# Mutations in a nanobody designed against a bacterial isocitrate dehydrogenase

The target was a segment of NADP-dependent isocitrate dehydrogenase from Gammaproteobacteria. The site was a largely helical surface that included a short loop between two helices.

Target sequence: LALGASLEDLAIKTRDAKIKVLADTLSQANKDFLDNDKSPRRKVGELDPRGSHFYLAYYWVKALAEQTGNAELNAKFEPIYIELKANKDKIVKELNDA

Starting nanobody sequence: EVQLVESGGGLVQPGGSLRLSCAASGFSFSKYFMSWVRQAPGKGLEWIGRITKRGLPFYNPSLESLVTISRDNSKNTLYLQMNSLRAEDTATYYCARVSDNNINGDTGMDYWGQGTTVTVSS

Structure prediction before any mutation:
Amino acid sequence: LALGASLEDLAIKTRDAKIKVLADTLSQANKDFLDNDKSPRRKVGELDPRGSHFYLAYYWVKALAEQTGNAELNAKFEPIYIELKANKDKIVKELNDA
Amino acid sequence: EVQLVESGGGLVQPGGSLRLSCAASGFSFSKYFMSWVRQAPGKGLEWIGRITKRGLPFYNPSLESLVTISRDNSKNTLYLQMNSLRAEDTATYYCARVSDNNINGDTGMDYWGQGTTVTVSS
Repeated sequence: LALGASLEDLAIKTRDAKIKVLADTLSQANKDFLDNDKSPRRKVGELDPRGSHFYLAYYWVKALAEQTGNAELNAKFEPIYIELKANKDKIVKELNDA
Repeated sequence: EVQLVESGGGLVQPGGSLRLSCAASGFSFSKYFMSWVRQAPGKGLEWIGRITKRGLPFYNPSLESLVTISRDNSKNTLYLQMNSLRAEDTATYYCARVSDNNINGDTGMDYWGQGTTVTVSS
């Protein structure tokens, strides 16, 4: 009973800590997204919703690769960020052209 | 004890290049993100960038075209390469260790070097 309650409490605290890192990095990603004006525009010829969704995901991956709050998330997203950064302009162009 | 010692500063002409080094000791260098920060005379601190344990750099967007951060974990050394230097790059340049704190969101810098001064002047 006491061991099971202690393990459940640890699982909740560990989950909450990881969720907090995910939430904090998403907040940073939203800020970067807005600061770089990557939201969709109503005007013809501007970034469409698919390109905007890519940039939000891109900034979230960047924040996860950059953060020190969770080493597992950092390690997972570092190589993903490297690949996305190297191909960012190509991916956005392909999304806008489709 | 944690020590960070910057070197490589000095006088350089506009358009020139300079490489700064930061020698680290007293901690497991390869286990920490590292960063560079500068302070121009009479100005506040300006973050230059950080680098992960594995060597992936992240930069202040306004400086990204001018600087390259790298590290050599076998030598416990952090580097800052600066190119096409301008008078406004005159500053004291600091090496700093990024905190490895947990989910409390403390991503600040917990140990700092004493700085090395770069002067860009003709």

Residues are numbered sequentially along each chain, without an antibody numbering scheme. All structures and outcomes came from computational prediction, and none was confirmed by experiment.

1. The first design combined p.Arg50His and p.Arg54Leu in the binder's CDR2 loop. Arg50 had hydrogen-bonded to the backbone of target Glu66, while Arg54 had hydrogen-bonded to target Asn74, touched Ala75 and formed a salt bridge with Glu78. The nanobody bearing both mutations was predicted to bind far worse than the starting design. No reliable bound arrangement emerged. Lost polar contacts were a plausible cause, although the two effects could not be separated.

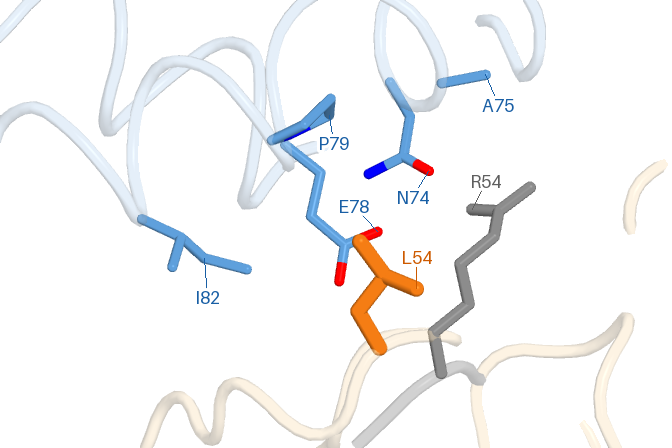
The p.Arg54Leu site with target Asn74, Ala75 and Glu78, showing the old side chain in gray, the new one in orange and target residues in blue. Throughout, dashed lines are the polar contacts of just the one model drawn; the text goes by what most predictions agree on, which may be fewer bonds.

2. The mutation p.Arg54Lys kept a positive charge at the position facing target Asn74 and Glu78. Adding it to the starting design was expected to make binding much weaker. The complex could not be modelled with confidence. Charge alone appeared insufficient, perhaps because lysine lacks the reach and branched hydrogen-bonding group of arginine.

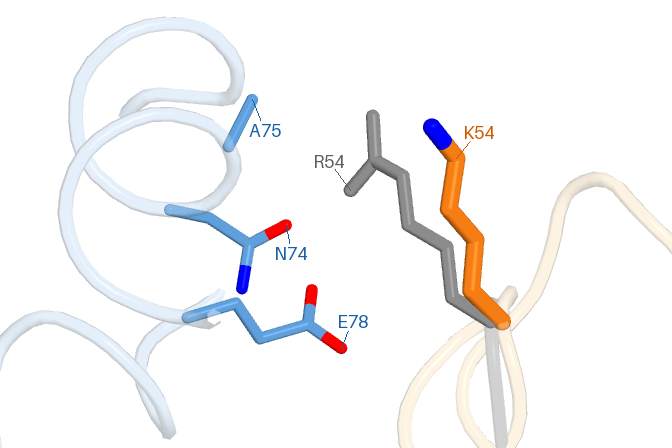
The p.Arg54Lys variant laid onto the earlier pose, with target Asn74, Ala75 and Glu78.

3. In CDR3, p.Ile103Gly removed a side chain that rested on target Val21, and p.Thr107Asp altered a residue with no steady target contact. Relative to the starting design, the pair made the predicted interaction far weaker. The binder's placement became uncertain. Lost hydrophobic contact, a looser loop or the added negative charge could each have contributed.

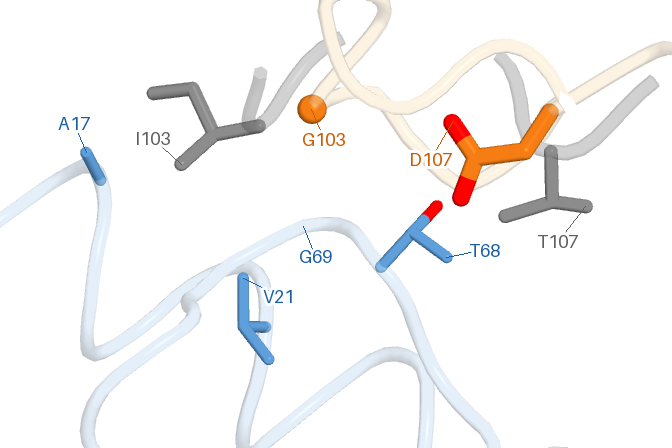
The p.Ile103Gly and p.Thr107Asp variant on the earlier pose, with target Ala17, Val21, Thr68 and Gly69.

4. The mutation p.Arg54Val put a short, nonpolar side chain where arginine had reached target Asn74, Ala75 and Glu78. With valine in place, computed binding was far weaker, and the starting design remained the best design so far. No dependable pose was obtained, but valine's side chain can supply neither the hydrogen bond nor the salt bridge, which probably explained the loss.

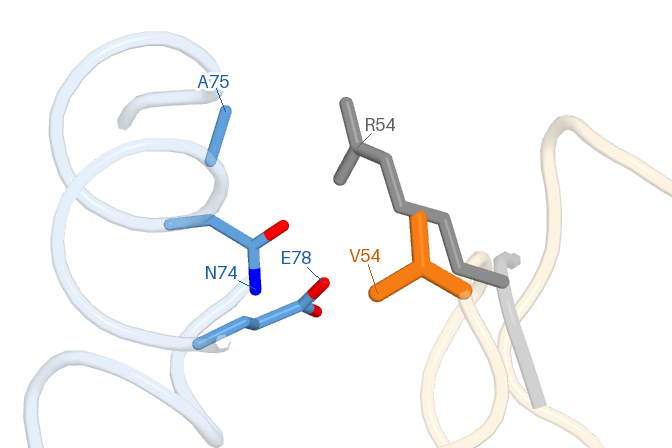
The p.Arg54Val site with target Asn74, Ala75 and Glu78.

5. In CDR3, p.Asn101Gly replaced a residue that only grazed target Thr68 and Gly69. The prediction for this mutation was tighter binding than for the starting design, and it was carried forward. The Gly101 backbone hydrogen-bonded to target Thr68, including its main chain, while binder Ile103 exchanged its contact with target Val21 for Thr25 and Gln67. Removing the side chain probably let the two loops approach more closely.

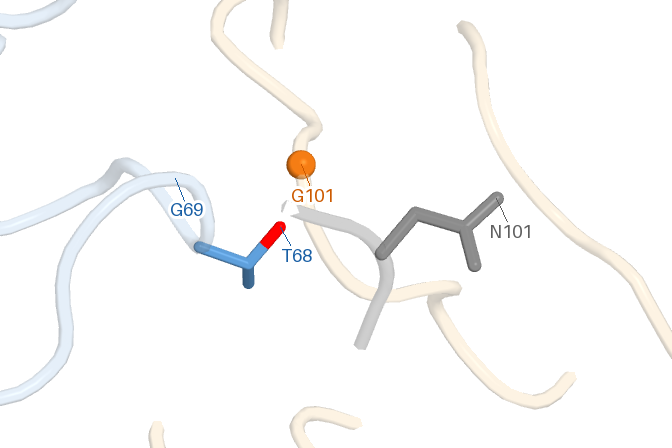
The p.Asn101Gly site with target Thr68 and Gly69.

6. The next design combined p.Leu56Lys in CDR2 with p.Gly101Tyr in CDR3. Leu56 had lain against target Glu78, Tyr81 and Ile82, and Gly101 had bonded to target Thr68. The nanobody bearing this pair was predicted to bind far worse than the best design so far. Its contacts could not be assigned. A charge on a partly hydrophobic patch, a bulky ring beside the target loop, or both may have been responsible.

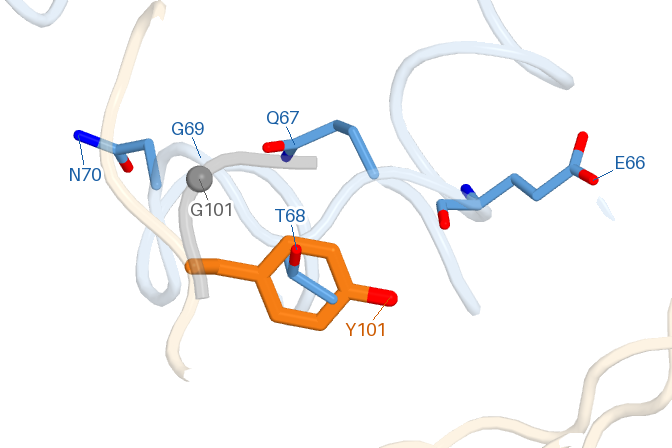
The p.Gly101Tyr mutation laid onto the earlier pose, with target Glu66 through Asn70.

7. The mutations p.Phe33Thr in CDR1 and p.Thr52His in CDR2 were made together. Phe33 had contacted target Glu66, Gln67, Thr68 and Asn74, and Thr52 had hydrogen-bonded to target Glu78. Adding both was expected to weaken binding greatly. No trustworthy complex resulted. Threonine may have covered too little of the ring's footprint, or histidine may have fitted poorly beside target Glu78.

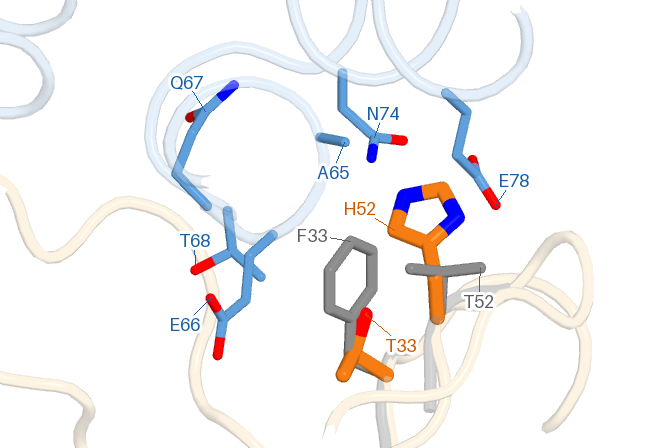
The p.Phe33Thr and p.Thr52His variant on the earlier pose, with target Ala65 through Thr68, Asn74 and Glu78.

8. In CDR3, p.Asp100His replaced an acidic residue that lightly brushed target Thr68. Relative to the best design so far, it left the predicted interaction about the same and was not kept. Histidine made equally marginal contact, suggesting that the negative charge contributed little.

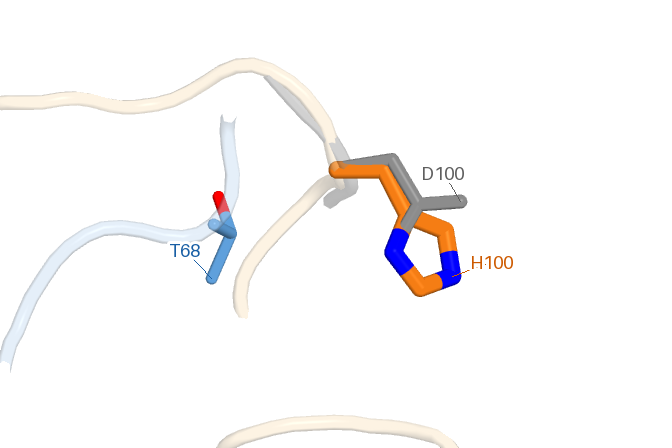
The p.Asp100His site with target Thr68.

9. The mutation p.Asp100Thr exchanged the same aspartate, at the edge of target Thr68, for a small neutral residue. With threonine in place, computed binding roughly matched that of the best design so far, and Asp100 was retained. Threonine also only skimmed target Thr68, consistent with a tolerant, peripheral position.

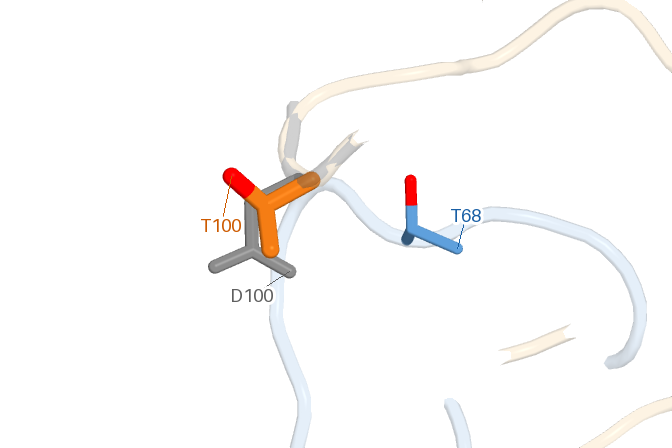
The p.Asp100Thr site with target Thr68.

10. The mutation p.Phe33Trp enlarged the CDR1 ring that sat against target Glu66, Gln67, Thr68 and Asn74. Here the prediction was for much looser binding than with the best design so far. The binder could not be placed reliably. The space beside the target loop may have suited a phenyl ring but been too confined for an indole.

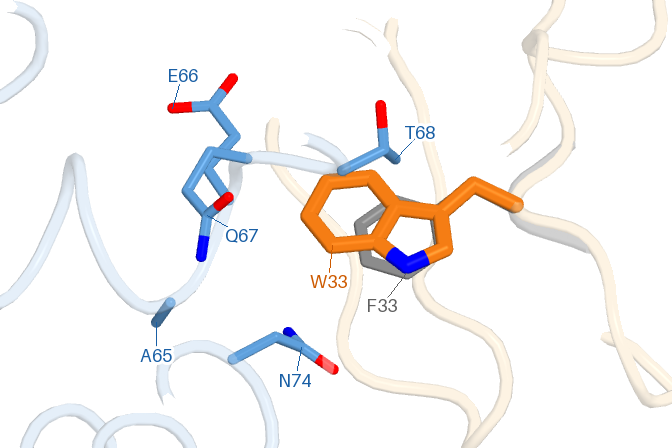
The p.Phe33Trp variant laid onto the earlier pose, with target Ala65 through Thr68 and Asn74.

11. In CDR2, p.Leu56Phe introduced a ring where leucine had met target Glu78, Tyr81 and Ile82. The nanobody bearing it was predicted to bind worse than the best design so far. Phenylalanine touched the same residues, but binder Ile103 lost its contact with target Gln67. The ring may have shifted the binder, although the contacts did not clearly explain the decline.

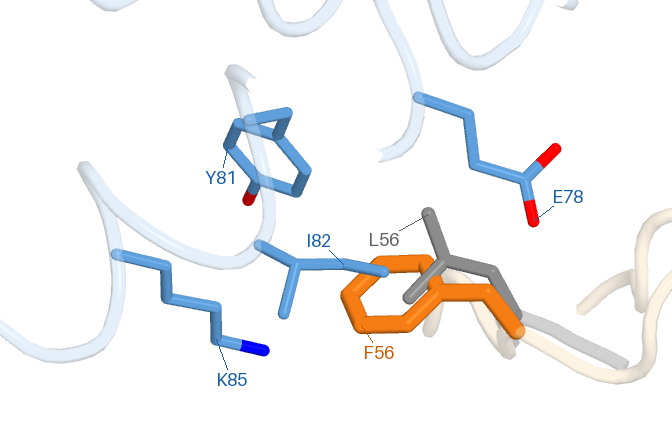
The p.Leu56Phe site with target Glu78, Tyr81, Ile82 and Lys85.

12. This design paired p.Phe58Leu in CDR2 with p.Gly101Arg in CDR3. Phe58 had nestled against target Lys62, Ala65, Glu66 and Tyr81, while Gly101 had bonded to target Thr68. Adding the pair was expected to make binding far weaker. No convincing pose was found. Reduced aromatic packing and crowding at the target loop were both possible causes.

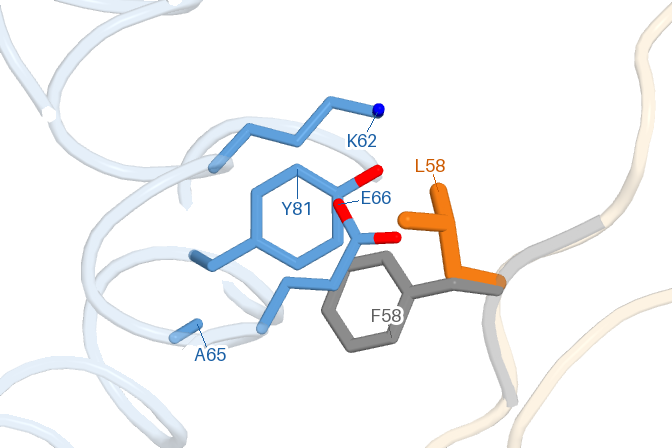
The p.Phe58Leu mutation on the earlier pose, with target Lys62, Ala65, Glu66 and Tyr81.

13. The single mutation p.Phe58His changed the ring that lay against target Lys62, Ala65, Glu66 and Tyr81. Relative to the best design so far, it made the modelled interaction much weaker. The bound geometry was unresolved. A smaller, more polar ring was probably a poor match for the nonpolar portions of these target side chains.

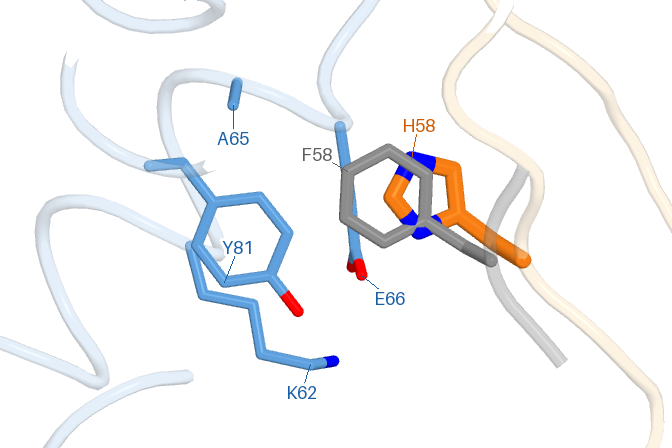
The p.Phe58His site with target Lys62, Ala65, Glu66 and Tyr81.

14. In CDR3, p.Asn102Ser shortened a residue whose backbone hydrogen-bonded to target Thr68. With serine in place, predicted binding was stronger than for the best design so far, and Ser102 was carried forward with Gly101. The backbone bonds persisted, and binder Ile103 lost contact with target Gln67. The contacts did not account for the gain, though a smaller side chain may have eased the loop's fit.

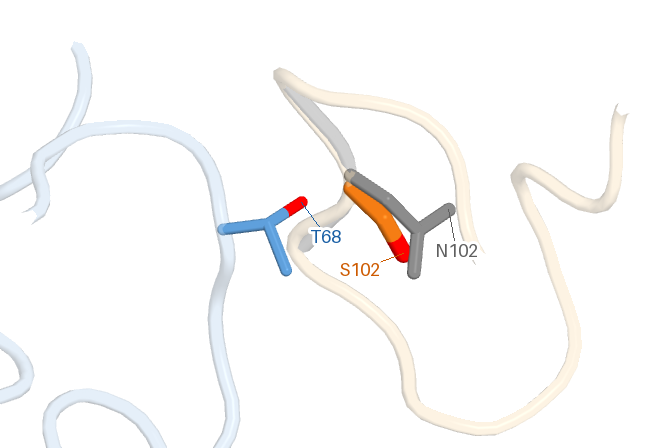
The p.Asn102Ser site with target Thr68.

15. The mutations p.Gly101Ala and p.Ser102Pro altered adjacent CDR3 residues whose backbones bonded to target Thr68. For this pair, the prediction was far looser binding than for the best design so far. Neither new residue held a steady target contact. Also lost were the packing of binder Arg50 on target Glu66, that of binder Ile103 on target Asp24, and the salt bridge from binder Glu64 to target Lys85. Proline lacks a backbone amide hydrogen and alanine allows fewer conformations than glycine, so either could have disrupted the loop pairing.

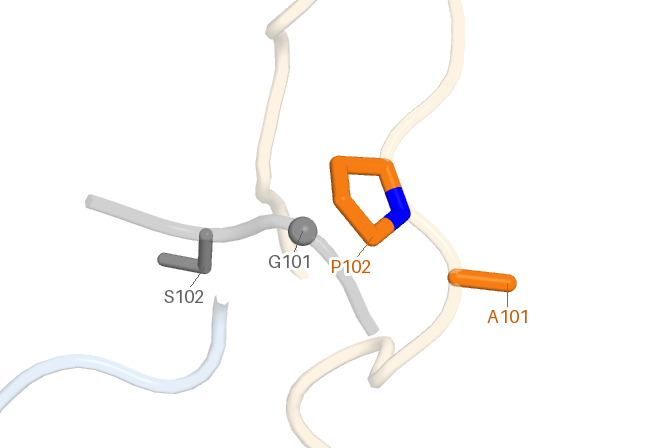
The p.Gly101Ala and p.Ser102Pro sites, with the earlier binder laid onto the new pose.

16. The mutation p.Ser99Gly removed the side chain of a CDR3 residue that hydrogen-bonded through its backbone to target Thr68. The nanobody bearing it was predicted to bind about as well as the best design so far, and Ser99 was retained. Glycine preserved the bond, suggesting that the serine hydroxyl mattered little.

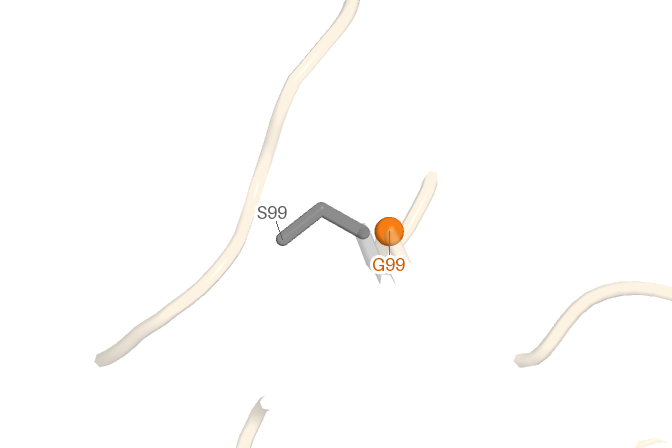
The p.Ser99Gly site in the binder.

17. In CDR3, p.Asn104Pro and p.Gly105Pro were introduced together. Asn104 had scarcely reached target Gln28, and the Gly105 backbone had hydrogen-bonded to target Glu66. Adding both prolines to the best design so far was expected to tighten binding, and both were kept. Pro104 remained marginal, while Pro105 gave up the hydrogen bond and rested against target Gln28 and Glu66. Added packing or a stiffer loop may have helped, but neither mutation was tested alone.

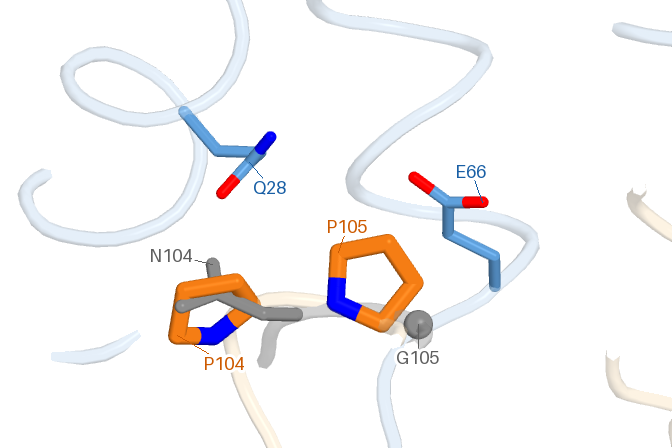
The p.Asn104Pro and p.Gly105Pro sites with target Gln28 and Glu66.

The best design overall carried p.Asn101Gly, p.Asn102Ser, p.Asn104Pro and p.Gly105Pro. It was predicted to bind far better than the starting design, and its interface was modelled with confidence.

Final nanobody sequence: EVQLVESGGGLVQPGGSLRLSCAASGFSFSKYFMSWVRQAPGKGLEWIGRITKRGLPFYNPSLESLVTISRDNSKNTLYLQMNSLRAEDTATYYCARVSDGSIPPDTGMDYWGQGTTVTVSS

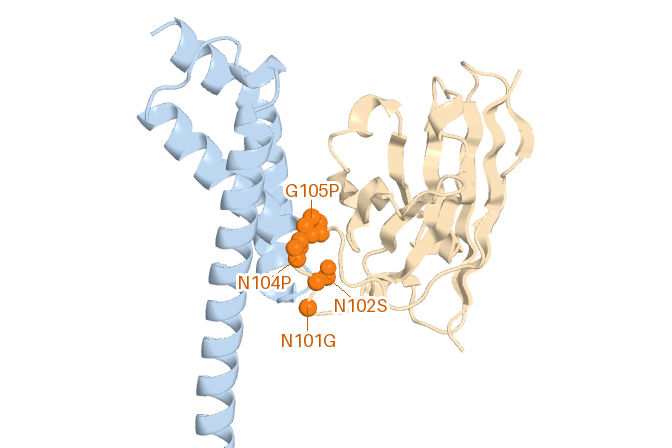
The final complex, with the target in pale blue, the binder in pale orange and side chains that differ from the start as orange spheres.

For this target, the predictions favored a CDR3 backbone that hydrogen-bonded to target Thr68 through binder positions 99, 101 and 102. Glycine was preferred at 101, serine at 102 and a proline pair at 104 and 105, while the hydrophobic binder Ile103 lay against target Val21, Asp24 and Thr25. Binder positions 99 and 100 tolerated the substitutions tried.

Elsewhere on the binder, the predictions favored phenyl rings at 33 and 58, leucine at 56, and arginine at 54 to reach target Asn74 and Glu78. Binder Arg50, Thr52 and framework Glu64 made polar contacts with target Glu66, Glu78 and Lys85, respectively, although their individual contributions were not isolated. The predictions argued against lysine or valine at 54, tryptophan at 33, phenylalanine at 56 and histidine at 58. Larger residues at 101, proline at 102 and glycine at 103 also appeared in designs with much weaker predicted binding, but those mutations were always accompanied by another.